# Varying a nanobody against a DUF6471 protein

The target is the DUF6471 domain-containing protein from Paraburkholderia caribensis.

Target sequence: MTKTSSSGNSSEYELTARLLLKKQLLEHKITYKELSARLARKGIQESPRTIAQKLMRGRFQMAFFLQCMRAIGVEKVTLQCVPIEEEEDGELVENQ

Starting nanobody, numbered sequentially along the chain: QVQLVESGGGLVQAGDSLRLSCAASGRIFSASSMGWFRQAPGKERERVASIHNLVGFTDYADSVKGRFTISRDNAKRTLYLQMNTLKPEDTAVYYCAARTWSGRDYWGQGTQVTVSS

In silico complex, binder last:
């Protein structure tokens, strides 16, 4: 069953952060329990429950994201940021 | 002006495939996420598939997993839904939707898909 995005999340940026971290964990097949253990071996105390809460909120600090990447062995993440588009005069035109 | 325009619906037989297209104009293709929803007669609208535009994370309703695929073509500014192994219960009006970075939702007009047994 796919976990749904919380309708209480007030920011699409929080959703984006959650999905970025979640995607990395899924791609490397890392459970919250395993992430917790790896973080602990690096001196970072985060229970599996606390990790789950941080992902659900999407408000974790960037420092936490970097700790997670190091714990799972990811040295490079390429992030496509929100596009910056020029202001449209009135509306989108149909041909450009 | 923001528009989402669906196309590709029609009448097909069970087991057939269809590909729905959603042409997005304006800033809406740069929305935070896009997706497909459907509404069958007498039922509430339900999510079919969604894609997060920056992360690429996709999500599907259990009833369509393995049969439907959502994708984007950035050059054509078009969202697709490839529907394989169609069943009569897939009969519905299919809507393209997008959610902006401010959390506002935009909807297309819908395209009818009818699957006969």
């Amino acid at each position: 069953m796919t976990k749904t995005s919380s309708s209480g999340n007030s920011s699409e940026y929080e959703l984006t952060a959650r999905l970025l971290l979640k995607k990395q964990l899924l791609e490397h097949k890392i459970t919250y329990k395993e992430l917790s253990a790896r973080l602990a071996r690096k001196g970072i105390q985060e229970s599996p429950r606390t990790i789950a809460q941080k992902l659900m909120r999407g408000r974790f600090q960037m420092a936490f994201f970097l700790q997670c990447m190091r714990a799972i062995g990811v040295e490079k993440v390429t992030l496509q940021c929100v596009p910056i588009e020029e202001e449209e005069d009135g509306e989108l035109v149909e041909n450009q | 002006q923001v528009q989402l325009v669906e196309s590709g619906g029609g009448l097909v037989q069970a087991g057939d495939s269809l590909r729905l297209s959603c042409a997005a104009s304006g800033r809406i293709f740069s929305a935070s996420s896009m997706g497909w929803f459907r509404q069958a007669p007498g039922k509430e609208r339900e999510r079919v598939a969604s894609i997060h535009n920056l992360v690429g994370f996709t999500d599907y309703a259990d009833s369509v997993k393995g049969r439907f695929t959502i994708s984007r073509d950035n050059a054509k500014r078009t969202l697709y839904l490839q529907m394989n192994t169609l069943k009569p219960e897939d009969t519905a009006v299919y809507y393209c939707a997008a959610r902006t970075w401010s959390g506002r939702d935009y909807w297309g007009q819908g395209t009818q898909v009818t699957v006969s047994s």

All structures and binding outcomes here were predicted by a computer model, and none was measured.

## 1. S30A

Replacing Ser30 with alanine left the nanobody about as likely to bind, by the model. This CDR1 serine had rested against the target's Pro83 and hydrogen-bonded to its Glu85. In a shifted pose, alanine kept only the proline contact, which suggests the hydrogen bond was worth little. The starting design remained the baseline.

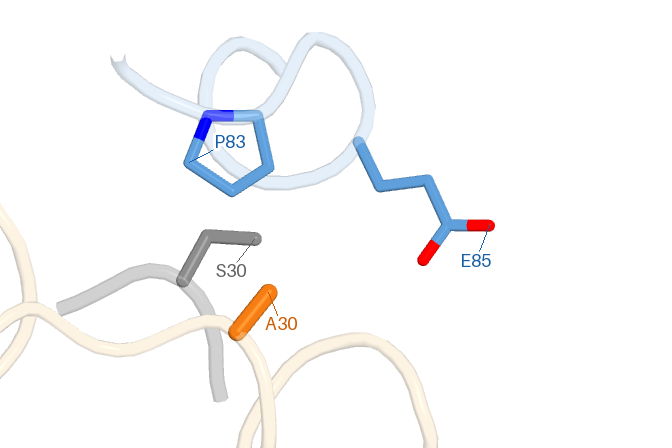
S30A near the target's Pro83 and Glu85, with the old side chain gray, the new one orange and target residues blue. The close-ups each come from a single predicted structure, whose polar contacts are dashed; some don't hold up in repeat predictions, and the text doesn't count them.

## 2. S32V and D59G

With S32V in CDR1 and D59G in CDR2, the model judged binding less likely, and both were dropped. Ser32 had hydrogen-bonded to the target's Glu12, while Asp59 had no consistent partner. The variant could not be placed reliably. Valine lacks the hydroxyl for that bond, but a more flexible backbone at Gly59 could also have contributed.

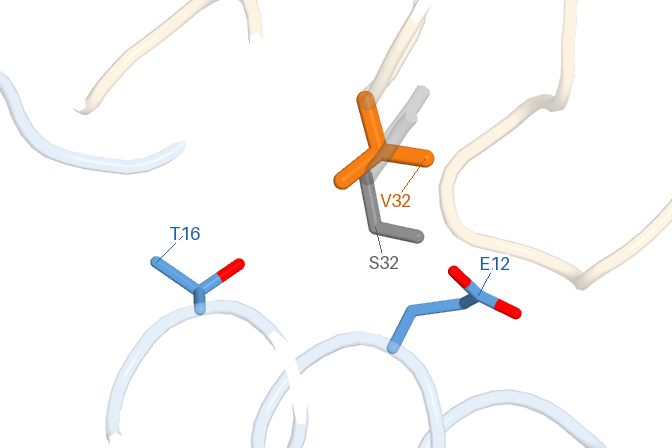
S32V with the target's Glu12 and Thr16.

## 3. L54P

The CDR2 replacement L54P lowered the predicted chance of binding and was discarded. Leu54 had lain along the target's loop at Gln80, Cys81 and Val82, whereas proline gave no dependable complex. Its ring is shorter than leucine and constrains the backbone, either of which may have spoiled the fit.

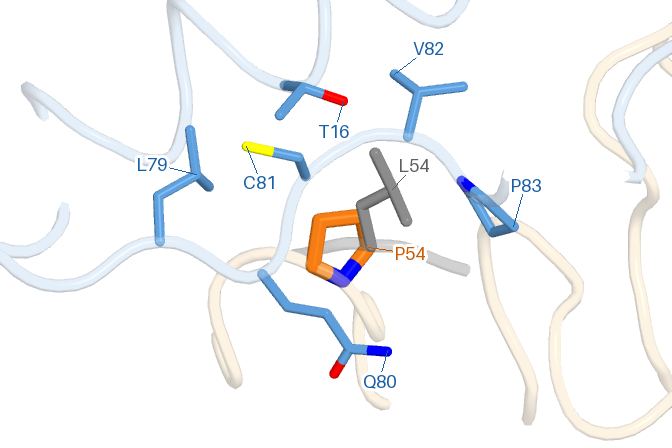
L54P with the target's Thr16 and the stretch from Leu79 to Pro83.

## 4. V55D and G103Y

Combining V55D and G103Y made binding far less likely, by the model, so the baseline stood. Val55 in CDR2 had nestled against the target's helical Leu19, Leu20 and Lys23, and Gly103 in CDR3 had only grazed its Glu12. No convincing pose emerged. A charge beside two leucines is a plausible cause, though the bulky tyrosine cannot be ruled out.

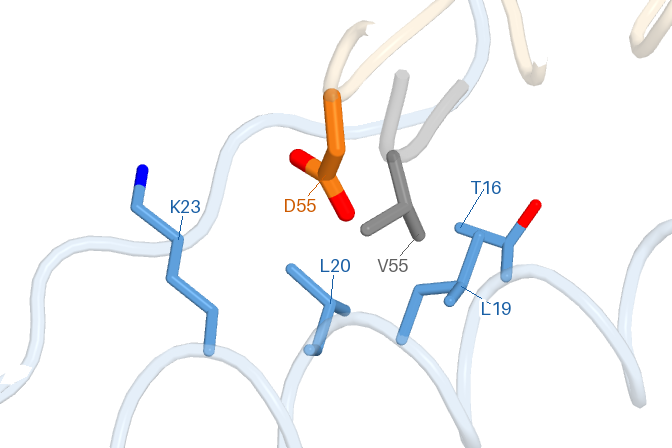
V55D with the target's Thr16, Leu19, Leu20 and Lys23.

## 5. D59F

D59F left the modelled likelihood of binding essentially unchanged and was not kept. The pose moved, but neither aspartate nor phenylalanine at this CDR2 position made lasting contact with the target. A large hydrophobic ring apparently had nothing to cover here.

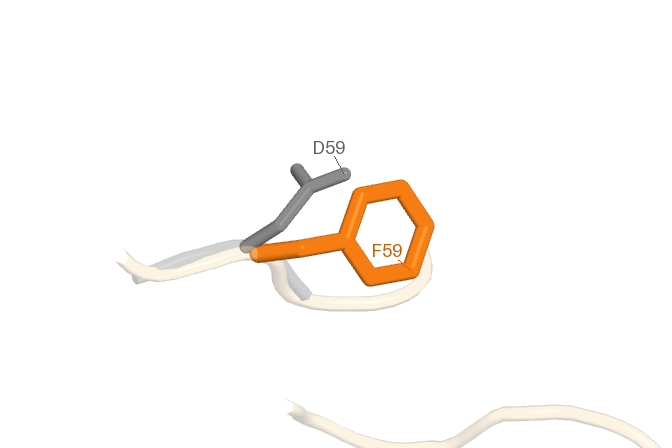
D59F, with the old binder laid onto the new pose and no target residue close enough to draw.

## 6. H52G

The model found the H52G variant much less likely to bind, and histidine stayed. In CDR2, His52 had pressed against the target's Thr16 and Leu19 and hydrogen-bonded to the threonine. With glycine, the placement became uncertain. Removing the side chain probably left a gap against the helix and may have loosened the nanobody's loop.

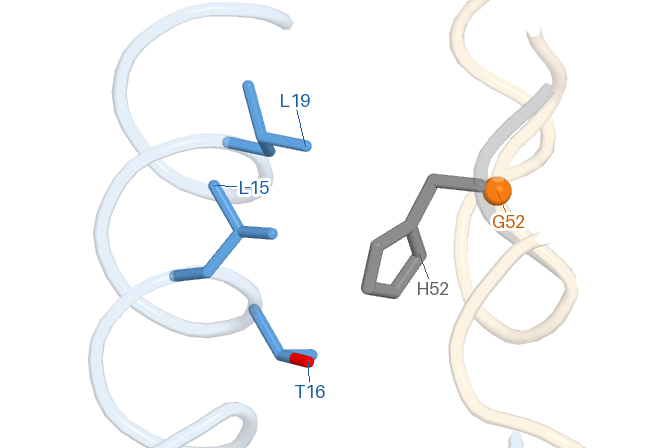
H52G laid onto the earlier design's pose, with the target's Leu15, Thr16 and Leu19.

## 7. N53I and G56E

Two CDR2 replacements, N53I and G56E, made the nanobody more likely to bind, by the model, and became the new baseline. Neither original residue had engaged the target consistently. Ile53 still did not, and Glu56 only brushed the target's Lys23.

The pose shifted, however, and the nanobody's Arg99 gained a salt bridge to the target's Glu12. The benefit may have been indirect, and it cannot be assigned to either replacement alone.

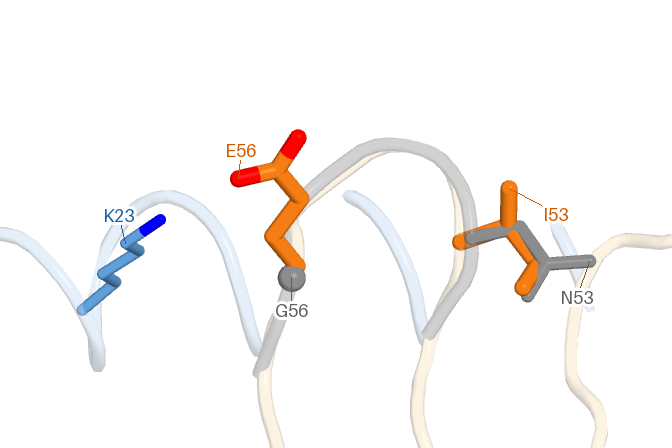
G56E and N53I near the target's Lys23, with the old binder laid onto the new pose.

## 8. S30K

After S30K, binding was predicted to be about as likely as before, so serine was retained. Lysine exchanged the hydrogen bond to the target's Glu85 for a salt bridge with the same residue. The charges matched, but pairing two flexible side chains may gain little once they give up water and mobility.

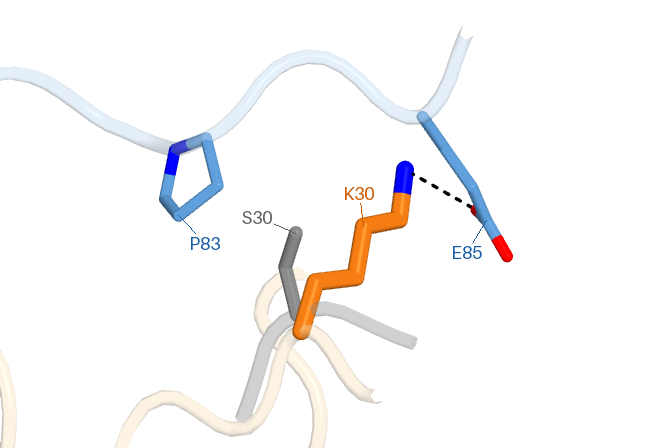
S30K beside the target's Pro83 and Glu85, with the old binder laid onto the new pose.

## 9. H52G and S102L

Pairing H52G with S102L in CDR3 sharply reduced the modelled chance of binding, and neither was adopted. In this baseline, His52 lay against the target's Leu15, Thr16 and Leu19, while Ser102 skimmed its Asp89. The model could not settle on a complex. H52G alone had done similar damage, so this says little about leucine at 102.

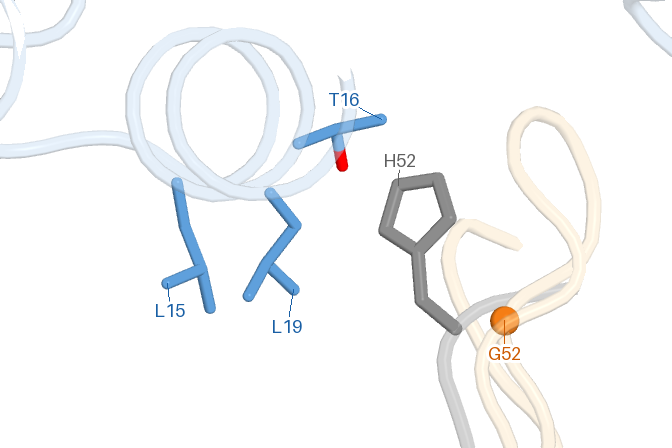
H52G with the target's Leu15, Thr16 and Leu19.

## 10. F57I and D105Y

A variant carrying F57I and D105Y was less likely to bind, by the model, and was set aside. Phe57 in CDR2 had spanned the target's Leu19, Lys22, Lys23 and Leu26. In a shifted pose, isoleucine reached only Leu19 and Lys23. Position 105 in CDR3 had no regular partner before or after, so reduced coverage of the helix is the likelier, though unproven, explanation.

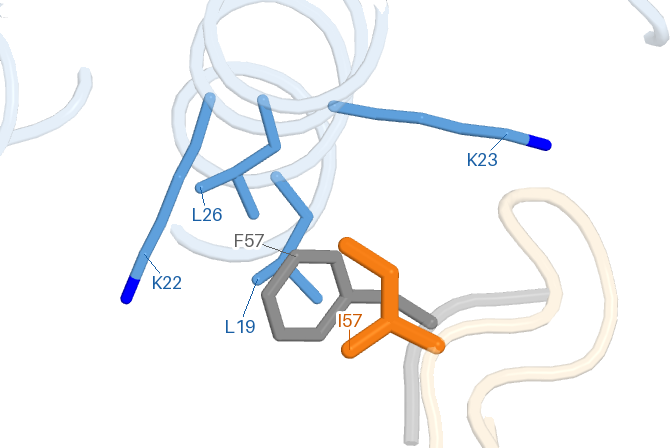
F57I with the target's Leu19, Lys22, Lys23 and Leu26.

## 11. S30W and A97P

S30W together with A97P raised the predicted likelihood of binding, and both joined the baseline. Where serine had hydrogen-bonded to the target's Glu85, tryptophan spread across its Val82, Pro83 and Glu86. Position 97 in CDR3 made no sustained contact as either residue.

The pose also changed. The nanobody's Arg27 reached the target's Leu92, and His52 lost its hold on Thr16, hydrogen bond included. Leu54 picked up that threonine and traded packing against the target's Gln80 for a backbone-to-backbone hydrogen bond. A broad ring over valine and proline could explain the gain, but Pro97 may have helped by shaping CDR3.

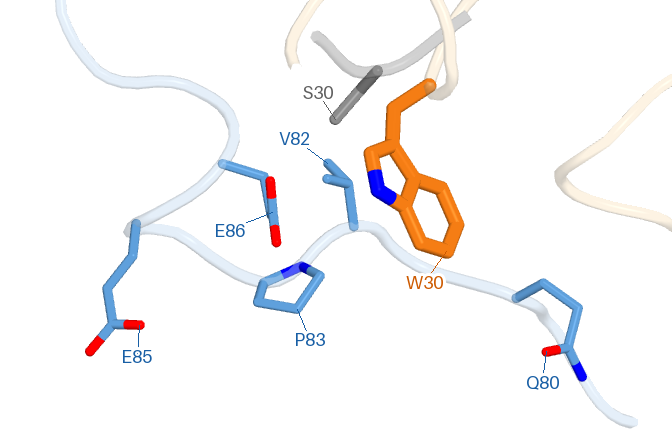
S30W with the target's Gln80, Val82, Pro83, Glu85 and Glu86.

## 12. L54I and F57Y

The model rated binding less likely with L54I and F57Y, which left the baseline in place. Ile54 kept the target's Cys81 and the backbone bond to Gln80, but touched Leu79 instead of Thr16. Tyr57 lost the target's Leu26, and the nanobody's Arg27 slipped off Leu92. Both CDR2 replacements were conservative, and this variant alone could not separate their effects.

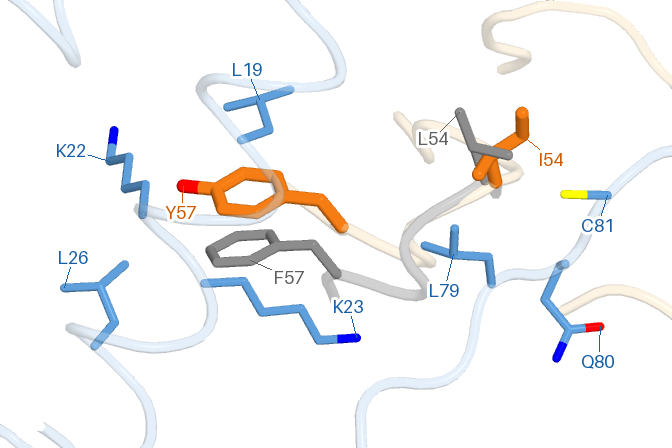
L54I and F57Y with the target's Leu19, Lys22, Lys23, Leu26, Leu79, Gln80 and Cys81.

## 13. F57Y

On its own, F57Y made no real difference to the predicted chance of binding and was not carried forward. Tyrosine covered the target's Leu19, Lys22, Lys23 and Leu26 as phenylalanine had, although the nanobody's Trp30 lost touch with Glu86. Either ring seemed to suit these leucines and long lysine side chains, pointing to L54I as the liability in variant 12.

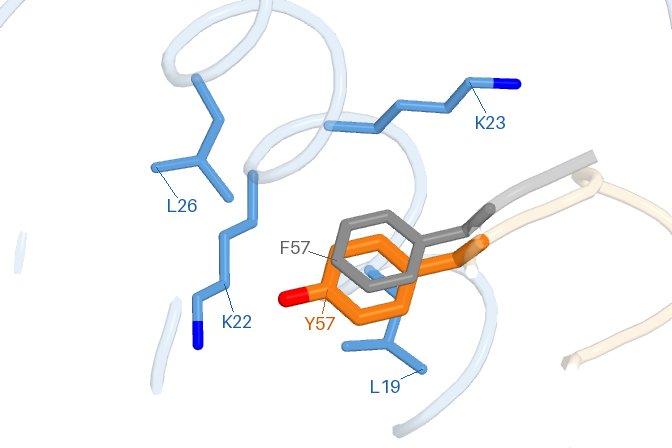
F57Y with the target's Leu19, Lys22, Lys23 and Leu26.

## 14. H52I and L54H

H52I with L54H left the nanobody far less likely to bind, by the model, and both were rejected. Ile52 kept the target's Leu19 and added Thr16. His54 gained a hydrogen bond to the backbone of the target's Gln80 but gave up leucine's contacts with Thr16 and Cys81. The nanobody's Phe57 also lost Lys22. The new polar bond may have been a poor trade for hydrophobic packing, though Ile52 could share the blame.

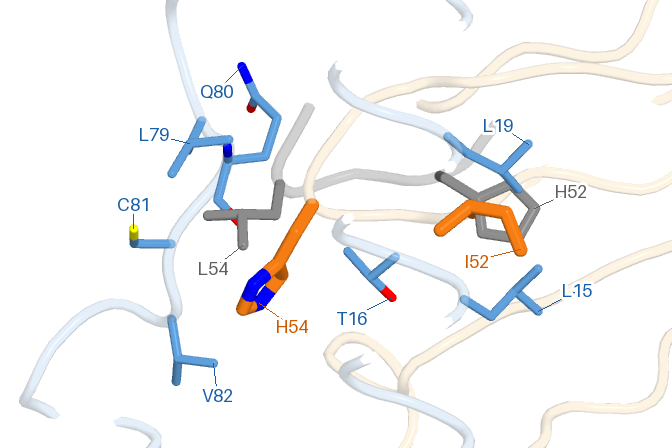
L54H and H52I with the target's Leu15, Thr16, Leu19 and Leu79 through Val82.

## 15. S102D

With S102D, the model considered binding more likely, and this variant became the baseline. Serine and aspartate at this CDR3 position made the same backbone hydrogen bond to the target's Asn9. The contacts therefore do not explain the improvement.

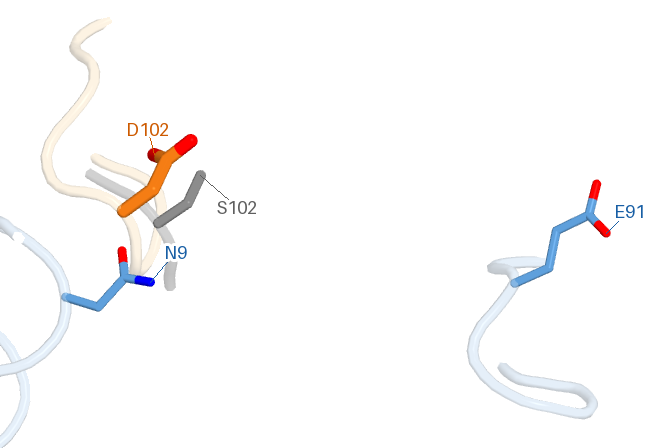
S102D with the target's Asn9 and Glu91.

## 16. L54I

Tried alone, L54I made binding much less likely in the model, so leucine stayed. Leu54 had bridged the target's helix at Thr16 and its loop at Leu79 and Cys81. Isoleucine held only Leu79 and the backbone bond to Gln80, and as the pose shifted, the nanobody's Val55 lost Thr16 too. These two side chains are isomers, so shape, particularly isoleucine's branch near the backbone, probably made the difference.

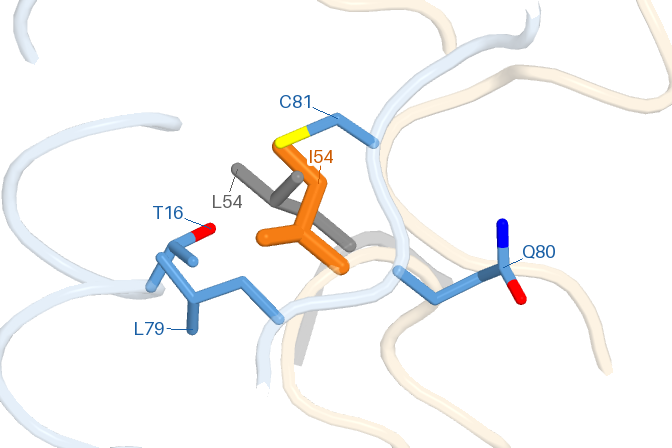
L54I with the target's Thr16, Leu79, Gln80 and Cys81.

## 17. L54D

The predicted likelihood of binding fell steeply with L54D, and it was discarded. Leucine's fit among the target's Thr16, Leu79 and Cys81 gave way to an uncertain placement. Aspartate branches at the same carbon as leucine, but it is shorter and charged, probably a poor match for this largely nonpolar spot.

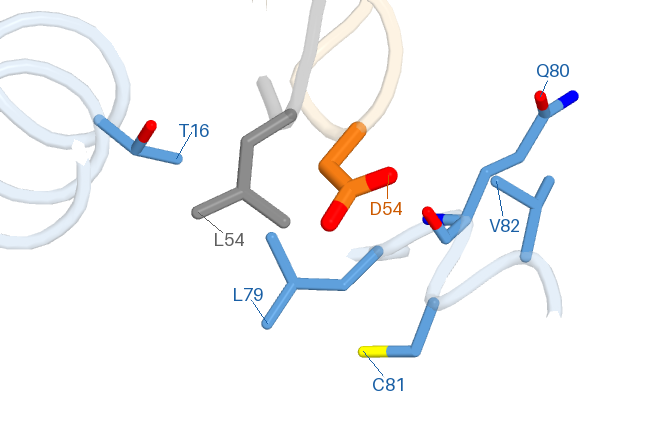
L54D with the target's Thr16 and Leu79 through Val82.

## 18. W101H

The CDR3 replacement W101H was far less likely to bind, by the model, and was not adopted. Trp101 had lain across the target's Glu12, Tyr13 and Thr16, while histidine only grazed Asn9, Glu12 and Tyr13. The nanobody's Glu56 also lost a backbone hydrogen bond to Lys23. His52 regained its bond to Thr16 and Val55 gained Leu19, but these apparently could not make up for the smaller ring.

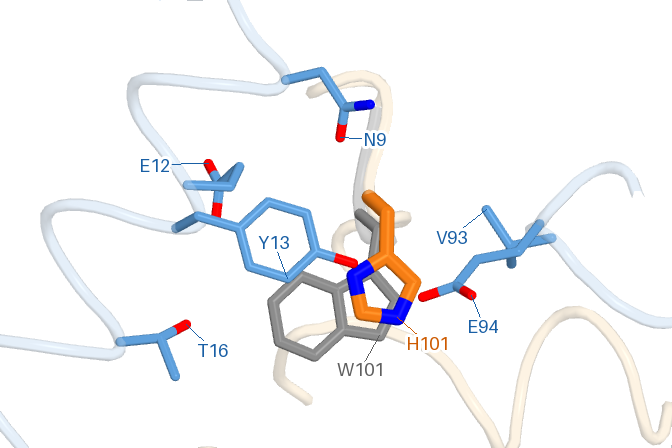
W101H with the target's Asn9, Glu12, Tyr13, Thr16, Val93 and Glu94.

## The resulting design

Variant 15 was the best overall, carrying S30W, N53I, G56E, A97P and S102D. By the model, it was far more likely to bind than the starting nanobody, although its interface was predicted with only moderate confidence.

Final sequence: QVQLVESGGGLVQAGDSLRLSCAASGRIFWASSMGWFRQAPGKERERVASIHILVEFTDYADSVKGRFTISRDNAKRTLYLQMNTLKPEDTAVYYCPARTWDGRDYWGQGTQVTVSS

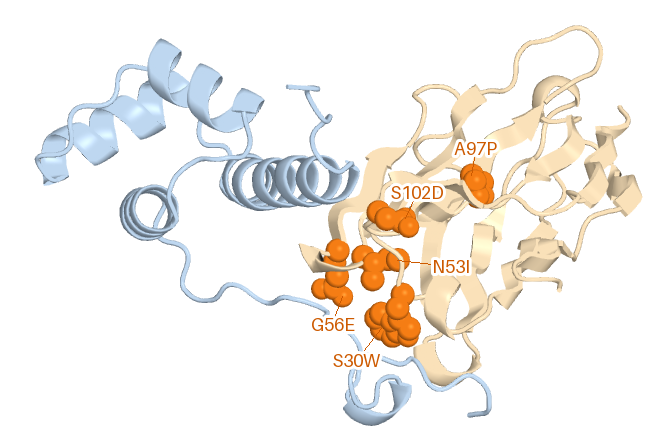
The final complex, with the target pale blue, the binder pale orange and side chains that differ from the start as orange spheres.

## What this target wants from a binder

The predictions favored well-fitted hydrophobic and aromatic side chains against the target's helix from Glu12 to Leu26 and its loop from Leu79 to Pro83. On the nanobody, the clearest preferences were leucine at 54, bridging helix and loop, and tryptophan at 101, covering the target's Glu12, Tyr13 and Thr16. Position 57 accepted phenylalanine or tyrosine. His52 was worth keeping beside the target's Leu19, even without its hydrogen bond.

Aspartate at 102 helped the prediction for reasons that remained unclear. Trp30 with Pro97, and Ile53 with Glu56, were favored only as pairs. Less direct evidence supported keeping Val55 against the helix and Ser32 and Arg99 as polar partners for the target's Glu12.

The predictions argued against glycine at 52, histidine at 101, and proline, aspartate or even isoleucine at 54. Charge at 55 and a smaller side chain at 57 were also suspect. Extra hydrogen bonds or salt bridges did not reliably help, and the model generally favored designs that preserved close packing.